User: The target is a response regulatory domain-containing protein from Sphingomonas.

Target sequence: MSMQSETQAENKPRILVVEDDDSMRRSMQLFLRGRGYDVLTYATGDRLLLENDIEHGACLVADYRLGEQNGISLLVTLRARGWTGPAILMTGYPSEDLRSSAEIAGFDLFLEKPFQEHSLINGITRLMERQSGTRT

Starting binder: SEDEEELKERAKPRKKVLEKKIKEIEESDLSPEEKKKKIKELKKRFKAFLKLLKRVIEKARKQ

Structure prediction before any mutation:
């Protein structure tokens, strides 16, 4: 007698990466895919905002400096459009003021560049586990 | 107005974050002058966030 349901193909969680540096963007895509994520990358926030189906992104990883837009403005826009996933801000120019602005805007993690691969992976894992748990 | 109501509702959870951070500063070991300075700067950051949120709401309405 069958003991278990078999039904669900496993889906890779989708990570949305916004980084204007081509080399870093490619590097992040490769190492995140190597950790089992589905990864979509964008050179600008505007390119991400043109996507029709952003609701399938499980986590945002965005650089602060994105040309005419910054990562904080990007998140505020995504939230206003109904996106609810966890968000990570990266910056090469950390400051207490930027950290405060990011936290107020709803970023869940602040990463200083350069960062170790395990720091980003651990952050994503923790935030994804927290989202599946109860919040109030 | 309609935009003011939406701004208030969207800002509400972020205002709770501001209030929590202010409480943490007030309970810290910082001097009274350092606490006053840090709280003033946090309120400045929140005001900038509200301006940004207002622009985002306004842009969406004009679509």
């Amino acid at each position: 007698m069958s003991m278990q349901s078999e039904t669900q193909a496993e889906n890779k969680p989708r990570i949305l990466v916004v980084e204007d540096d081509d080399s870093m963007r490619r590097s992040m895509q490769l190492f995140l895919r190597g950790r089992g994520y589905d990864v979509l990358t964008y050179a600008t926030g505007d390119r991400l905002l043109l996507e029709n189906d952003i609701e399938h992104g499980a986590c945002l990883v965005a650089d602060y400096r994105l040309g005419e837009q910054n990562g904080i403005s990007l998140l505020v826009t995504l939230r206003a459009r109904g996106w609810t996933g966890p968000a990570i801000l990266m910056t090469g120019y950390p400051s207490e003021d930027l950290r405060s602005s990011a936290e107020i805007a709803g970023f869940d993690l602040f990463l200083e560049k350069p960062f170790q691969e395990h720091s980003l992976i651990n952050g994503i894992t923790r935030l994804m586990e927290r989202q599946s748990g109860t919040r109030t | 107005s309609e935009d003011e109501e939406e701004l208030k509702e969207r800002a509400k959870p972020r205002k709770k974050v501001l209030e929590k951070k202010i409480k943490e500063i007030e309970e810290s070991d910082l001097s009274p002058e350092e606490k006053k300075k840090k709280i003033k700067e946090l309120k400045k950051r929140f005001k900038a966030f509200l301006k940004l949120l207002k622009r985002v709401i306004e842009k969406a309405r004009k679509q």

Reply: All structures and binding effects here are inferred by computation, not observed.

User: Binder L7 and A60 have no steady contacts, while R14 hydrogen-bonds to the target's backbone at E103 and I104. What do L7→F, R14→N and A60→V do to the strength of the complex?

Reply: They are predicted to strengthen it, making this the incumbent, the design later steps build on. N14 bonds to the backbone of target I104 and A105, V60 meets target R81, and F7 stays free. Either new contact could explain the gain.

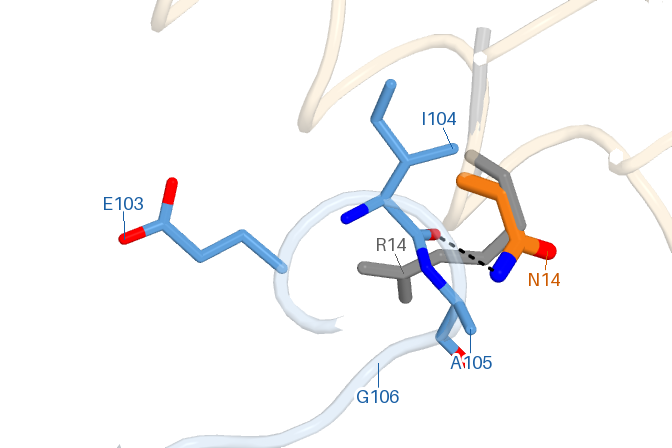
R14→N beside target E103, I104 and A105, with the old side chain gray, the new orange and target residues blue. The close-ups each come from a single predicted structure, whose polar contacts are dashed; the text goes by what most predictions agree on, which may be fewer bonds.

User: Binder R10 bonds to target A80's backbone, R45 grazes target D97, and F46 rests on target I104. True or false: R10→M, R45→Y and F46→R would outperform the incumbent.

Reply: False; predicted binding is far weaker. Y45 bonds to target D97, but M10 loses the backbone bond and R46 hardly reaches I104, a greasy surface that probably suits a ring better than a charge.

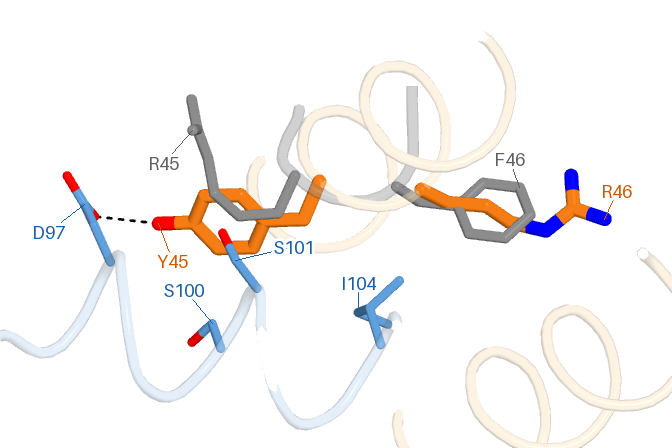
R45→Y and F46→R near target D97, S100 and I104.

User: Binder E41 lies near like-charged target D97, and L42 skims target S100 and I104. Do E41→Q, L42→Y and F46→K make the binder stickier?

Reply: No, much less sticky in the model. Q41, Y42 and K46 make only glancing contacts. Losing F46's packing may outweigh a new salt bridge from binder R45 to target D97.

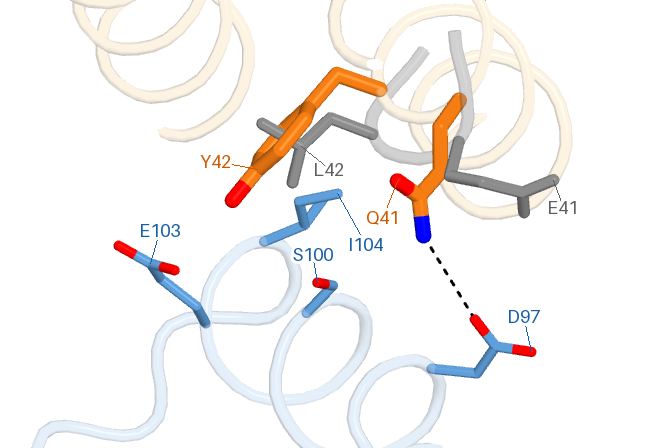
L42→Y and E41→Q near target D97, S100 and I104.

User: On the second helix, binder L52 covers target I72, S73 and V76, and binder L53 also meets V76. With L42→Q, L52→I and L53→V, is binding stronger or weaker?

Reply: Far weaker by prediction, with no reliable bound arrangement. Side chains branching near the backbone may fit poorly here, but there are no contacts to judge by.

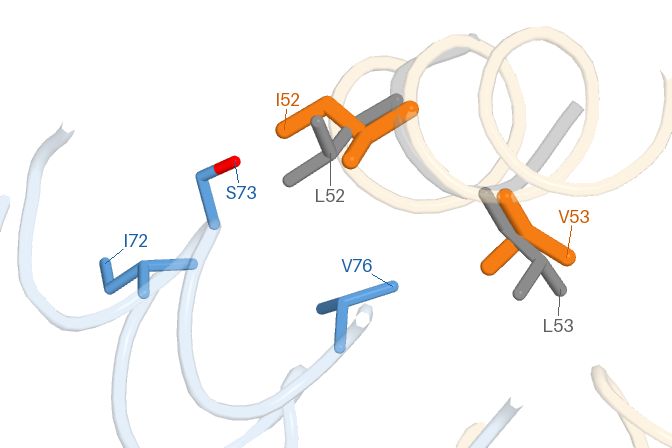
L52→I and L53→V, overlaid on the earlier pose, near target I72, S73 and V76.

User: Binder F49 spans target V76, I104 and A105. What do E41→H, L42→A and F49→L do to the complex?

Reply: They weaken it in the model. H41 bonds to target D97, but L49 misses target V76, and binder V60 leaves target R81. Leucine seems too short to span the hydrophobic patch.

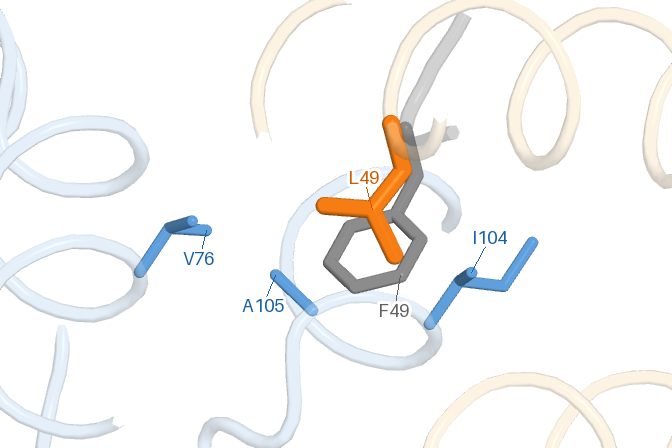
F49→L beside target V76, I104 and A105.

User: True or false: R10→K, E41→Y and F49→L, at positions facing target A80, D97 and that patch, would beat the incumbent.

Reply: False; they are expected to fall far short. K10 keeps the backbone bond and Y41 bonds to target D97, yet L49 again misses target V76, and contacts with target I72 and R81 disappear. Lost packing probably dominates.

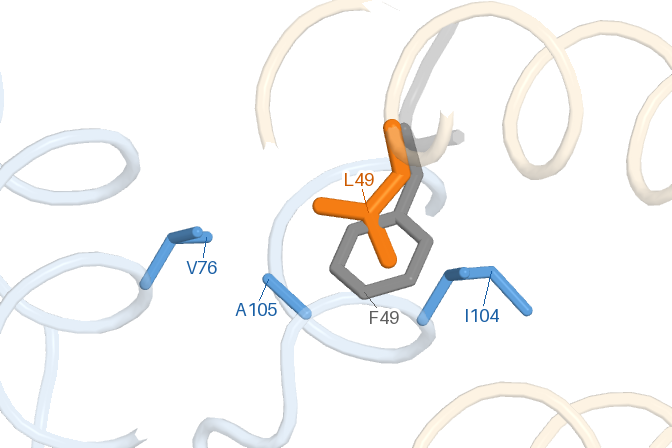
F49→L with target V76, I104 and A105.

User: On the first helix, binder N14 bonds to the target backbone and K21 pairs with target E103. Do N14→E, K21→A and L52→V make the binder stickier?

Reply: No, predicted binding drops sharply, and no dependable pose emerges. Alanine cannot keep the salt bridge, though any of the three could be responsible.

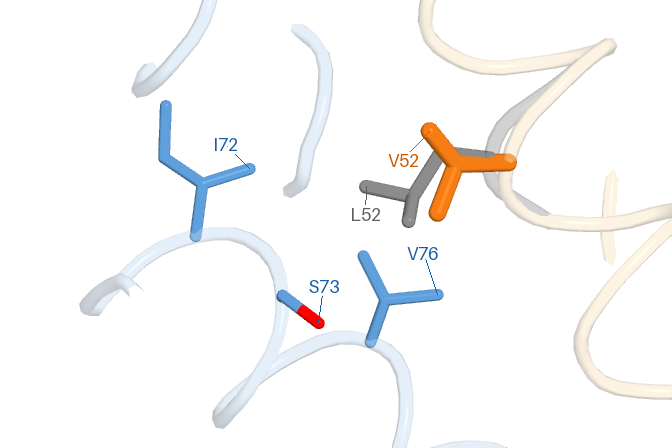
L52→V, overlaid on the earlier pose, near target I72, S73 and V76.

User: Stronger or weaker: R10→L, beside target A80, with L42→Y and F49→I, both beside target I104?

Reply: Weaker, the model says. Y42 gains packing and a hydrogen bond to target E103, but L10 loses the backbone bond, and binder I49 and V56 both miss target V76. Those losses apparently count for more.

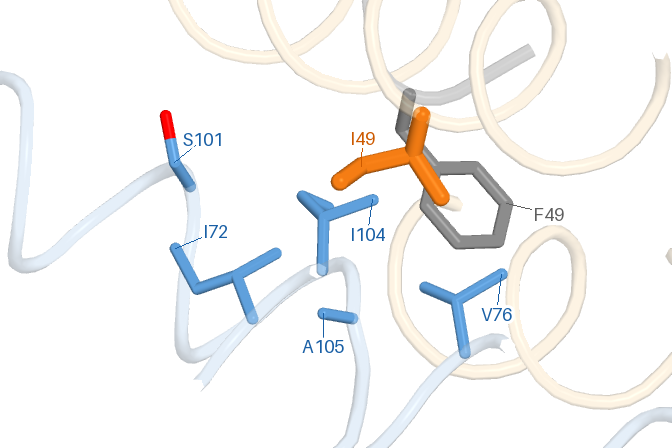
F49→I near target V76, I104 and A105.

User: Binder V17 leans on target I104. True or false: R10→N, V17→M and L52→S would outperform the incumbent.

Reply: False; computed binding is much poorer, with no trustworthy placement. Serine would offer little of leucine's hydrophobic surface, although its share of the loss is unknown.

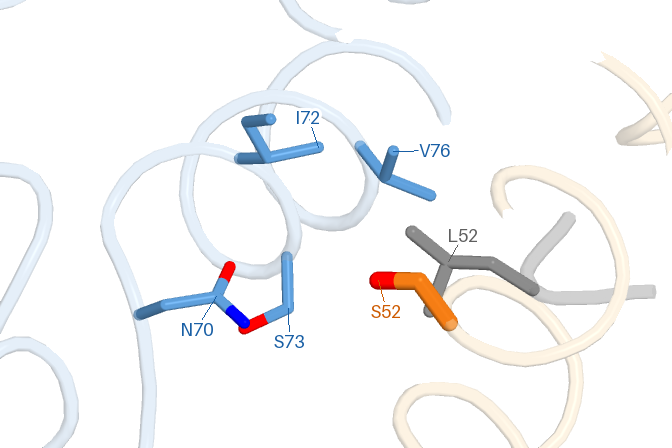
L52→S near target I72, S73 and V76.

User: Binder F46, L52 and V60 touch target I104, the patch around S73, and R81, respectively. Do F46→Y, L52→D and V60→M make the binder stickier?

Reply: No, about equally sticky by prediction, so the incumbent stays. Y46 keeps a ring on target I104, D52 hydrogen-bonds to target S73, and M60 covers target A80 and R81. The new contacts may offset the lost leucine packing.

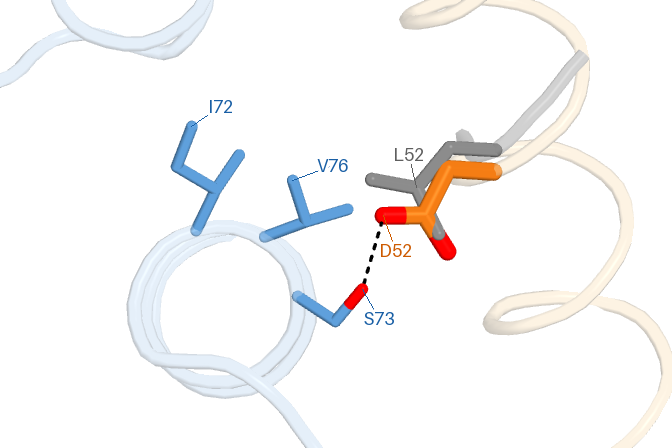
L52→D near target I72, S73 and V76.

User: Pick the word for R45→E, near target D97, with F49→I and L52→E, both at target V76: stronger or weaker?

Reply: Much weaker, as modelled. E45 and E52 bond to target S101 and S73, but E45 probably repels target D97, and binder I49 and V56 lose target V76.

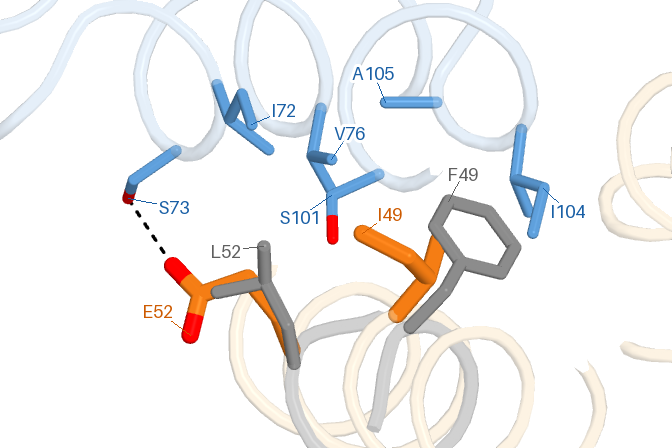
F49→I and L52→E near target S73, V76 and I104.

User: What do E41→D, F49→L and V60→T, facing target D97, V76 and R81, do to the complex?

Reply: They greatly weaken predicted binding. D41 retains the like-charge pairing, L49 misses V76, and T60 has no steady contact. A new salt bridge from binder R45 to target D97 seemingly cannot replace that packing.

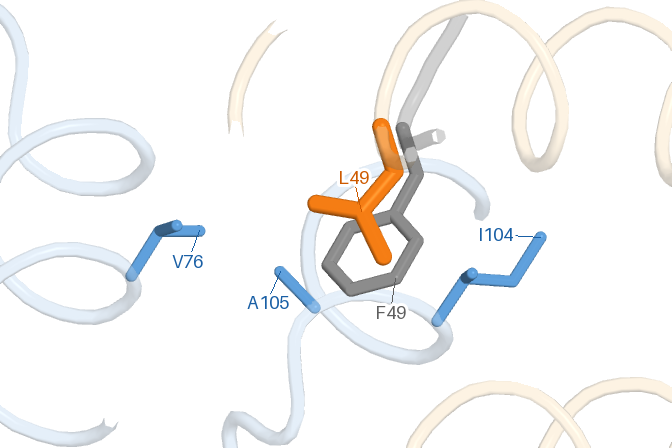
F49→L against target V76, I104 and A105.

User: Binder P32 has no steady contact, E41 neighbours target D97, and V60 touches target R81. True or false: P32→E, E41→R and V60→M would beat the incumbent.

Reply: True, by prediction, and this becomes the incumbent. R41 forms salt bridges with target E96 and D97, binder K38 also pairs with E96, M60 covers target A80 and R81, and E32 stays free. Turning repulsion into attraction plausibly helps, though no substitution is tested alone.

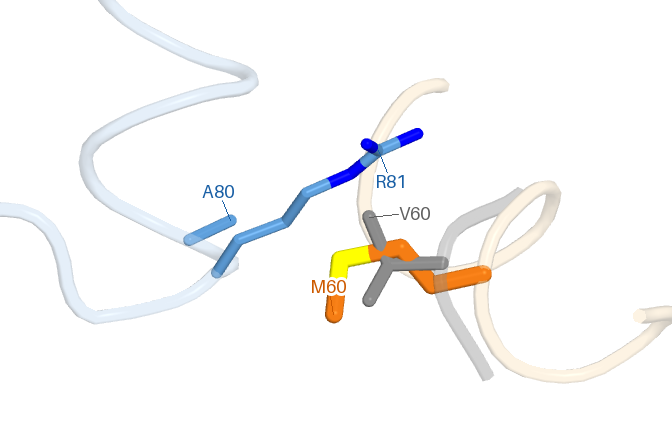
V60→M beside target A80 and R81.

User: Do K38→E and R41→Y, at those salt bridges, plus L52→A, at target I72, S73 and V76, make the binder stickier?

Reply: No, far less sticky in the model, which finds no convincing pose. Removing positive charges from an acidic patch while trimming a hydrophobic contact is a likely cause.

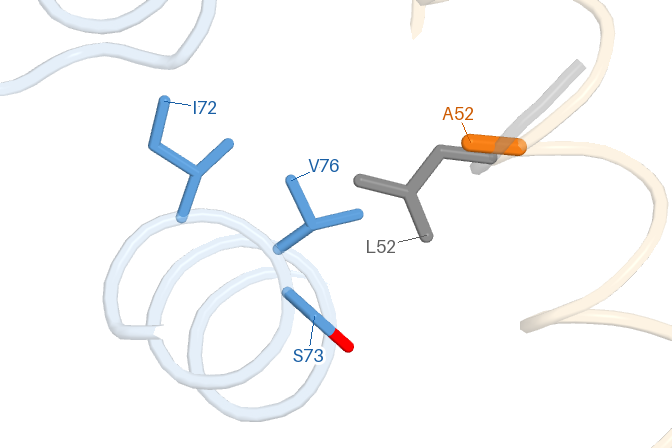
L52→A, overlaid on the earlier pose, near target I72, S73 and V76.

User: Binder N14 bonds to target I104's backbone, and V56 sits against target V76 and T77. With N14→D, L42→Y and V56→T, is binding stronger or weaker?

Reply: Predicted to be far weaker. Y42 settles against target S100 and I104, but D14 disengages, T56 loses target T77, and binder L53 leaves target V76. Aspartate presumably cannot donate the hydrogen bond that asparagine does.

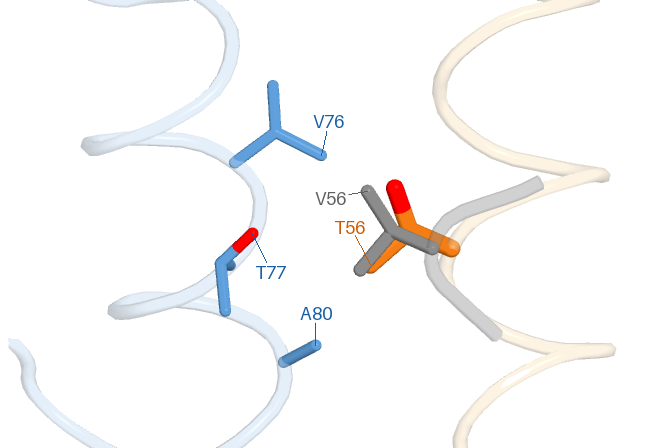
V56→T near target V76, T77 and A80.

User: Binder R45, F46 and L53 rest on target D97, I104 and V76, respectively. What do R45→E, F46→M and L53→F do to the complex?

Reply: They sharply weaken the computed binding. M46 keeps I104, but E45 only brushes target S101, and F53 shifts to target R79 and A80. Binder K38, L52 and V56 each lose a contact, suggesting that the helix sits differently.

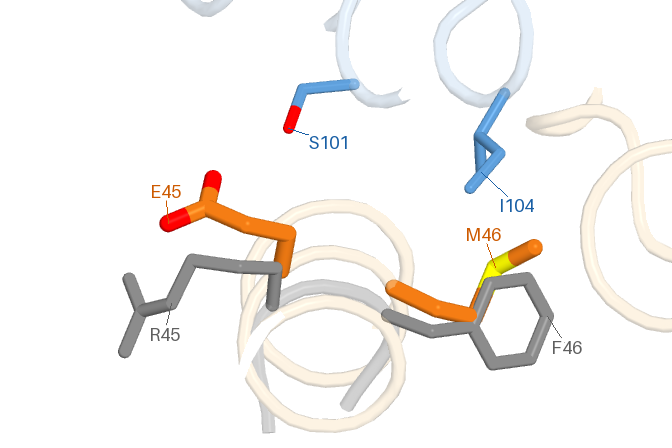
R45→E and F46→M near target S101 and I104, with the old binder overlaid on the new pose.

User: Binder R10 bonds to target A80, V56 meets target V76 and T77, and Q63 is free. True or false: R10→I, V56→N and Q63→E would outperform the incumbent.

Reply: False; expected binding is much weaker. N56 keeps V76 and bonds to T77, while I10 and E63 make no steady contact. Losing the backbone bond and putting a polar group against V76 may both cost.

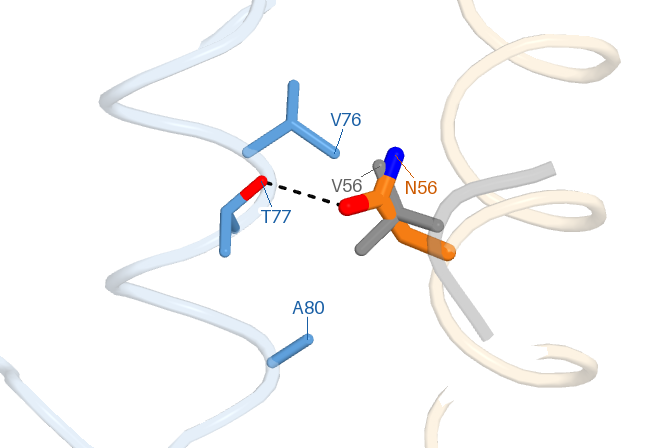
V56→N near target V76, T77 and A80.

User: Which design comes out best?

Reply: The incumbent from step 13, carrying L7→F, R14→N, P32→E, E41→R and A60→M. It has a confidently modelled interface and is predicted to bind better than the start.

Final binder: SEDEEEFKERAKPNKKVLEKKIKEIEESDLSEEEKKKKIKRLKKRFKAFLKLLKRVIEKMRKQ

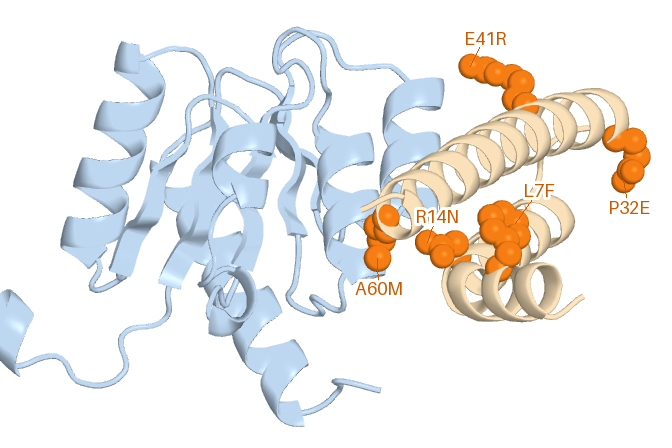
The final complex, with the target pale blue, the binder pale orange and changed side chains as orange spheres.

User: What does this target want from a binder?

Reply: Since substitutions come in groups, each preference is an inference. The predictions favor a hydrophobic core: an aromatic ring at binder 46 on target I104, F49 reaching from there to target V76, and binder L52, L53 and V56 around V76. Aspartate at 52 is tolerated in one combination.

At the edges, they favor positive binder K21, K38 and R41 opposite target E103, E96 and D97, hydrogen-bond donors at binder 10 and 14 for the target backbone, and methionine at binder 60 over target A80 and R81. They disfavor smaller side chains at binder 49, positive charge at 46, polar groups at 56, and acids at 14, 38 or 45.